User: The target is phosphotriesterase from Burkholderiaceae: MGSIKLHGWDKKPRTPIRSLKVGDIFLMALSESSYAVGRILSKLDIGHGVEFFDLNLSEHEVAAGQIENAEMLAGPVIVDSYWVFDRKPDCDWRIVGHESGFSPSEGVNAYFSYGGAQYWKIDLFGNQVEISKREAEELPPYTPQRDAQIKKWLTPLLKKQ

The starting nanobody, numbered sequentially: QVQLVESGGGLVQPGGSLRLSCVASGFTFDDVVDNWFRQAPGKEREFVAGVNSKSGDTYYADSVKGRFTVSRDDAKNTVYLQMNSLKPEDTGVYYCKRIYKDIGLTLWGQGTQVTVSS

Expert: All structures and binding outcomes here are computed predictions, not measurements.

User: In the binder's CDR2, N52 hydrogen-bonds to target E137. If N52H were the only difference from the starting design, would binding remain the same?

Expert: No, it is predicted to decrease. H52 keeps the hydrogen bond and also rests against E137, so the contacts don't explain the loss. The starting design remains the running best.

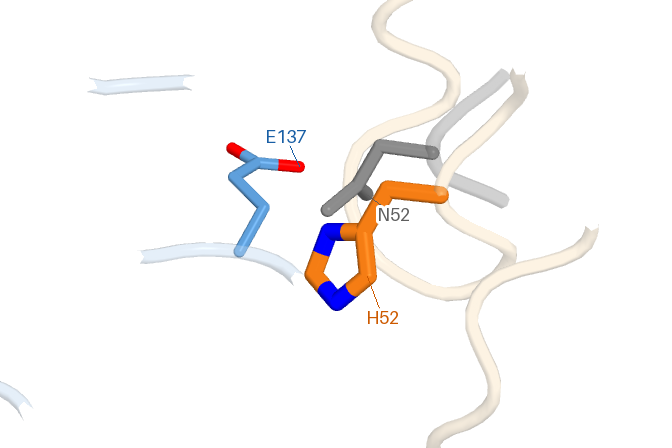
N52H beside target E137, with the old side chain gray, the new one orange and the target blue. Each close-up shows one of several predicted models, with close polar atoms joined by dashes; only those that persist from model to model count as bonds in the text.

User: Binder F27 rests on target L157, binder D57 sits near the like-charged target E137, and binder I99 lies against target E138. Will the target be bound less tightly after F27L/D57R/I99M?

Expert: Yes, far less tightly in the prediction, which yields no reliable binding arrangement. Relieving the repulsion at D57 sounds helpful, but its effect can't be separated from the two hydrophobic replacements.

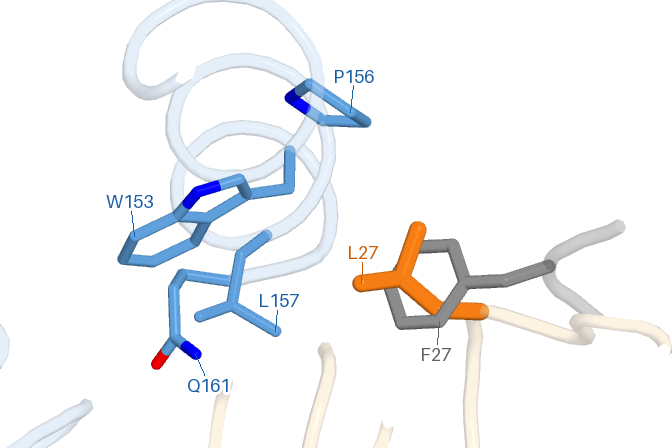
F27L with target W153, P156, L157 and Q161.

User: V33 in CDR1 only grazes target E137 and E138. Statement: V33K would impair recognition of the target. True?

Expert: True, predicted recognition is severely impaired, and the binder can't be placed with confidence. Although lysine complements the glutamates in charge, it may be too long for this spot.

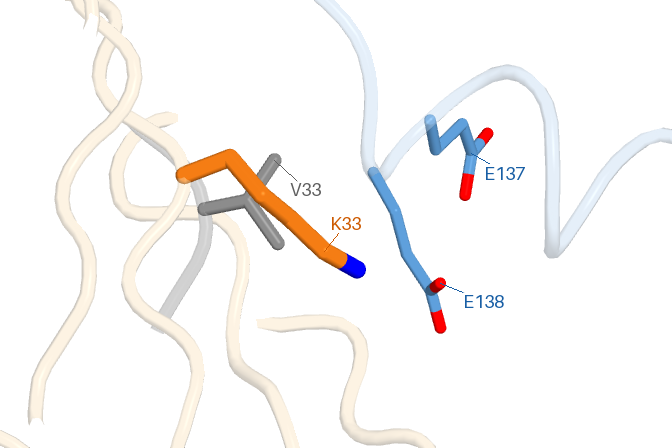
V33K with target E137 and E138.

User: G104 in CDR3 brushes target G75 and P140. How is the thermodynamic favorability of binding affected by G104E?

Expert: It is computed to go down. E104 meets target A110 and P140 and hydrogen-bonds to the backbone of target Y111. Those gains may not repay the cost of partly burying a charge.

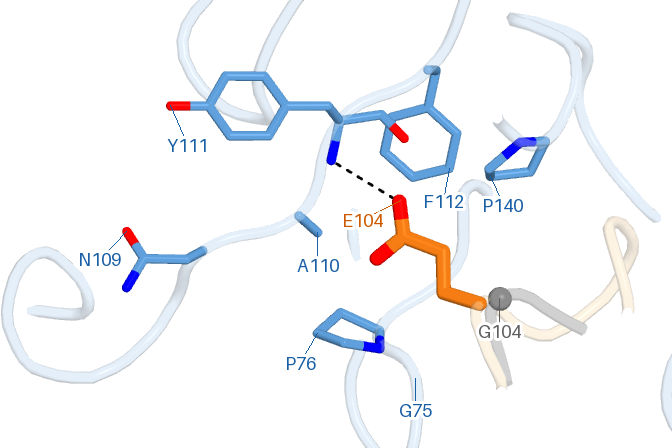
G104E with target G75, A110, Y111 and P140.

User: Y59 in CDR2 lies against target R134 and E137. Does the Y59K variant retain, exceed or fall short of the binding of the running best?

Expert: It is predicted to fall far short, with no dependable complex emerging. The aromatic ring probably offers those long target side chains a broad surface that a flexible lysine lacks.

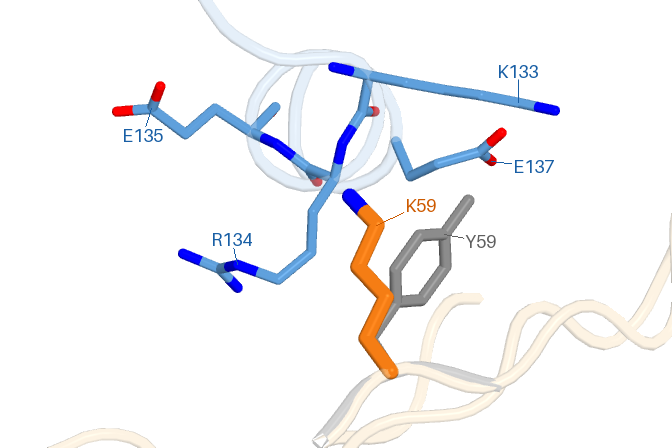
Y59K laid onto the earlier design's pose, with target R134 and E137.

User: Binder F27 touches target L157, binder D57 lies close to target E137, and K101 in CDR3 forms a salt bridge with that same glutamate. What's the binding verdict on F27T/D57I/K101Y?

Expert: Unfavorable: much weaker predicted binding, with no trustworthy pose. Tyrosine can't preserve the salt bridge and threonine offers less nonpolar surface than phenylalanine, but any of the three mutations could be responsible.

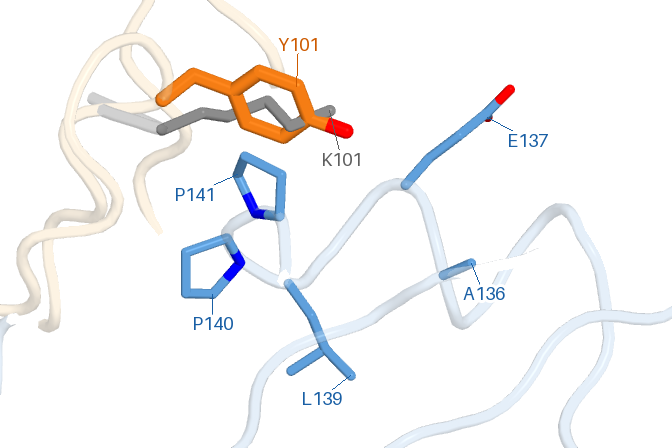
K101Y with target A136, E137, L139 and P140.

User: Binder V33 skims target E137 and E138, binder N52 hydrogen-bonds to E137, and binder Y59 contacts target R134 and E137. If V33L/N52G/Y59R were the only difference from the running best, would binding remain the same?

Expert: No, it is expected to decrease sharply, and the binder's placement becomes uncertain. Losing the tyrosine ring may contribute, as with Y59K, but no mutation is isolated here.

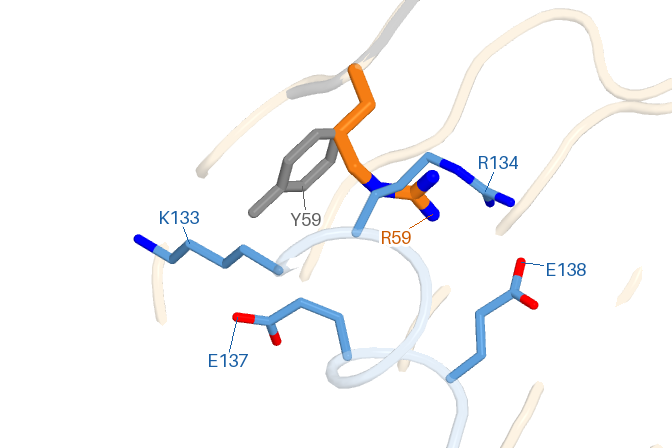
Y59R laid onto the earlier design's pose, with target K133, R134, E137 and E138.

User: Back to binder K101 and its salt bridge with target E137. Will the target be bound less tightly after K101G alone?

Expert: Yes, much less tightly by the prediction, which settles on no convincing complex. Glycine removes the positive charge and may also loosen CDR3. Both variants lacking this lysine fare badly, which suggests that the starting design depends on it.

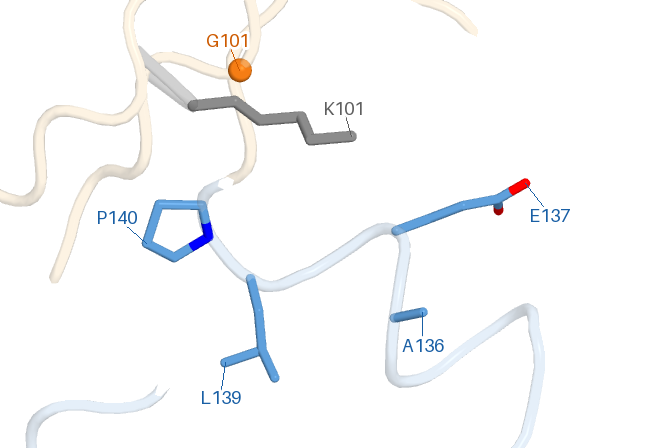
K101G with target A136, E137, L139 and P140.

User: N35 in CDR1 hydrogen-bonds to target E138. Statement: N35Q would impair recognition of the target. True?

Expert: True, modelled recognition is impaired. Q35 still makes the hydrogen bond, so the contacts give no clear cause, though the extra methylene may fit less comfortably. The starting design is still the running best.

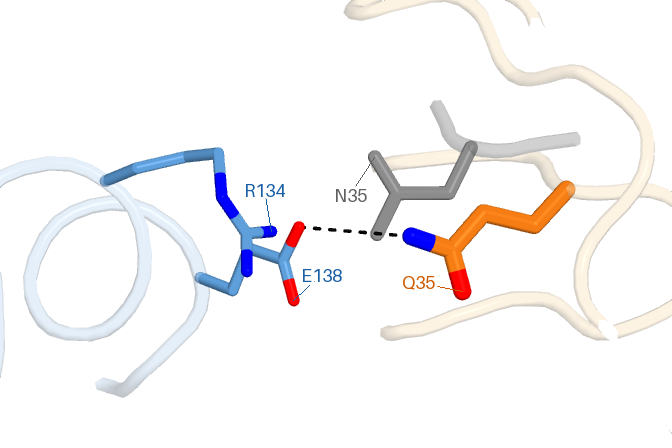
N35Q with target R134 and E138.

User: Binder V33 lightly touches target E137 and E138. In CDR3, I103 rests on target W153 and G104 grazes target G75 and P140. How is the thermodynamic favorability of binding affected by V33N/I103L/G104A?

Expert: It is predicted to go up greatly, and this variant becomes the running best. N33 lies against target E137 and hydrogen-bonds to both its side chain and its backbone. L103 reaches target Q149 and K152 as well as W153, while A104 sits on target P141 and Q145.

The whole pose shifts too. Binder V2 now meets target P156, binder F27 moves from target L157 to W153, and binder F29 leaves W153. Binder N35 trades its hydrogen bond to target E138 for a packing contact. A short polar side chain plausibly suits the glutamate, and modest nonpolar ones the surface facing CDR3, but the credit belongs to the three mutations together.

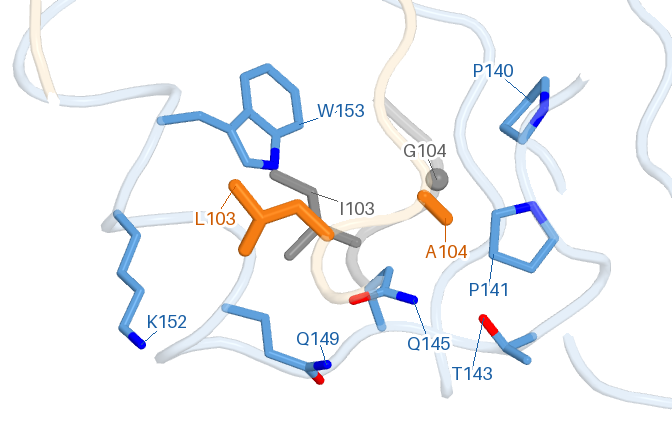
I103L and G104A, with the old binder laid onto the new pose, near target P141, Q145, Q149, K152 and W153.

User: F29 in CDR1 now just brushes target K152. Does the F29V variant retain, exceed or fall short of the binding of the running best?

Expert: Its predicted binding exceeds it, so F29V is carried forward. V29 has the same marginal contact with K152, which leaves the gain unexplained. Perhaps a large ring with little to rest on is a burden to the loop in this pose.

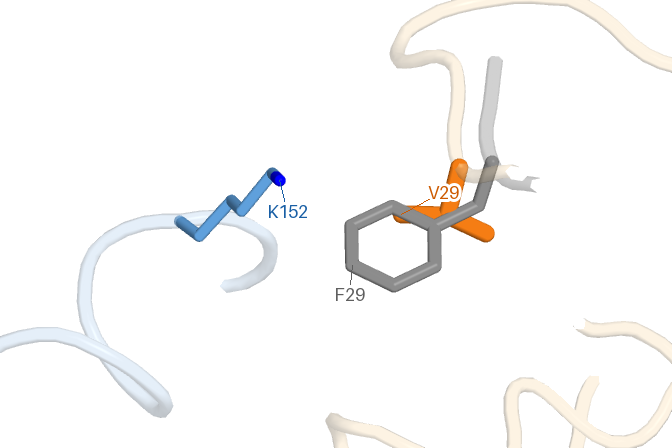
F29V beside target K152.

User: I99 in CDR3 lies along target E138, L139 and P140. What's the binding verdict on I99F?

Expert: Unfavorable: far weaker computed binding. F99 touches the same three residues, but contacts change around it. Binder N33 loses its packing and side-chain hydrogen bond with target E137 and leans on E138 instead. Binder N35 returns to hydrogen-bonding with E138, and binder F27 picks up target P156. The bulkier ring probably nudges the binder out of its close fit around E137.

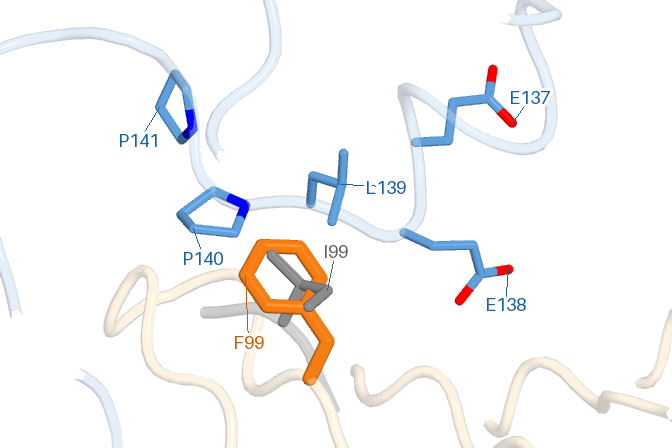
I99F with target E137, E138, L139 and P140.

User: Binder V29 skims target K152, binder Y59 rests against target R134 and E137, and L105 in CDR3 contacts target W153. If V29I/Y59H/L105H were the only difference from the running best, would binding remain the same?

Expert: No, it is predicted to drop steeply, leaving no reliable arrangement to inspect. Histidine offers a smaller ring at 59 and a more polar partner for the tryptophan at 105. Either could hurt, and a contribution from V29I can't be excluded.

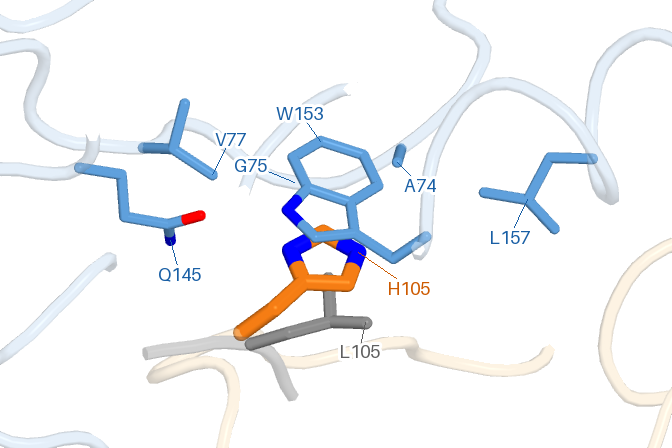
L105H with target Q145, W153 and L157.

User: Binder N33 sits against target E137 and hydrogen-bonds to its backbone and side chain. Will the target be bound less tightly after N33R?

Expert: Yes, far less tightly as modelled. R33 keeps the packing and the backbone bond and forms a salt bridge with E137, while binder K101 and L103 gain hydrogen bonds to target L139 and Q145, respectively. However, target E138 loses its packing with binder N35 and F37 and its backbone bond to binder K97. As with lysine earlier, a long cation seems to fit poorly at 33, here apparently at the expense of the hold on E138.

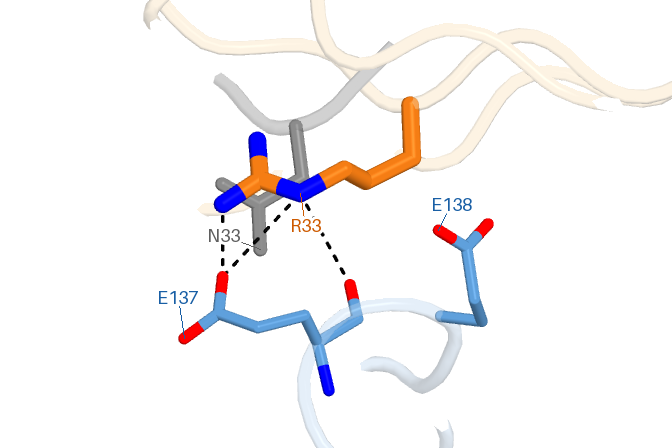
N33R with target E137 and E138.

User: T106 in CDR3 makes only glancing contact with target P140. Statement: T106E would impair recognition of the target. True?

Expert: Not true; recognition is predicted to improve, and T106E joins the running best. E106 merely grazes target E138 and P140, so direct contacts don't account for the gain. An effect on the loop's shape or the binder's overall charge is possible.

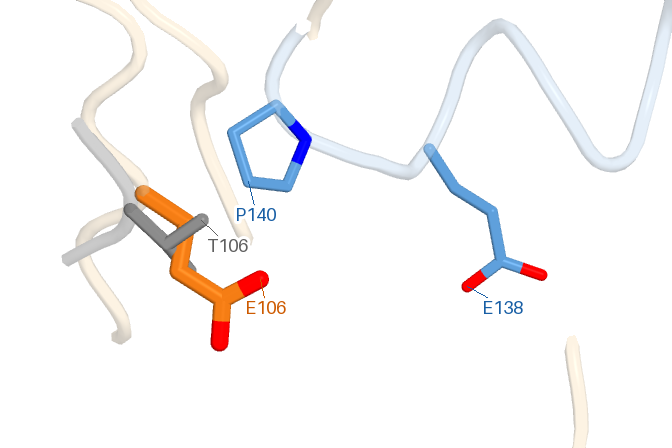
T106E with target E138 and P140.

User: Which design is best overall?

Expert: The F29V/V33N/I103L/G104A/T106E variant, which has a confidently modelled interface and far better predicted binding than the start: QVQLVESGGGLVQPGGSLRLSCVASGFTVDDVNDNWFRQAPGKEREFVAGVNSKSGDTYYADSVKGRFTVSRDDAKNTVYLQMNSLKPEDTGVYYCKRIYKDLALELWGQGTQVTVSS

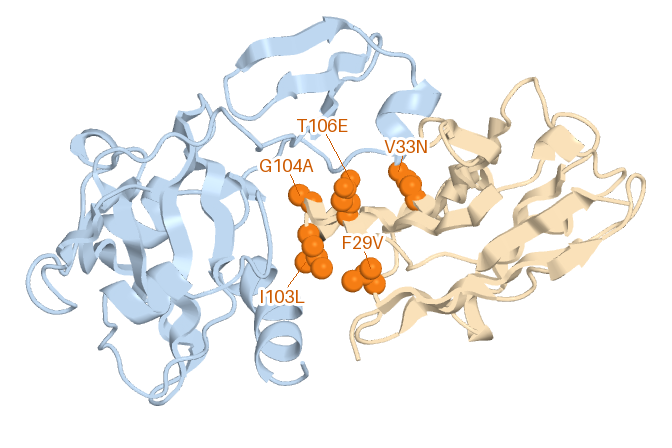
The final complex, with the target pale blue, the binder pale orange and the side chains that differ from the start as orange spheres.

User: What does this target want from a binder?

Expert: The predictions favor a close fit around target E137 and E138. Binder N33 and N52 supply short hydrogen-bonding side chains to E137, while binder K97 forms a salt bridge with E138, surrounded by binder N35, F37 and I99. Nearby, the binder's aromatic F47 and Y59 cover target R134, and binder D57 pairs with target K133. Binder K101 appears worth keeping, though that evidence comes from the starting pose.

They also favor nonpolar side chains on a second patch: binder F27, L103 and L105 around target W153, and a small alanine at binder position 104 against target P141 and Q145. At the margins, binder V29 and E106 help for reasons the contacts don't reveal.

They disfavor long cations at binder position 33, larger replacements such as Q35, H52 and F99, glutamate at 104, and giving up Y59. A new salt bridge or hydrogen bond doesn't guarantee better predicted binding, particularly when neighboring contacts are lost.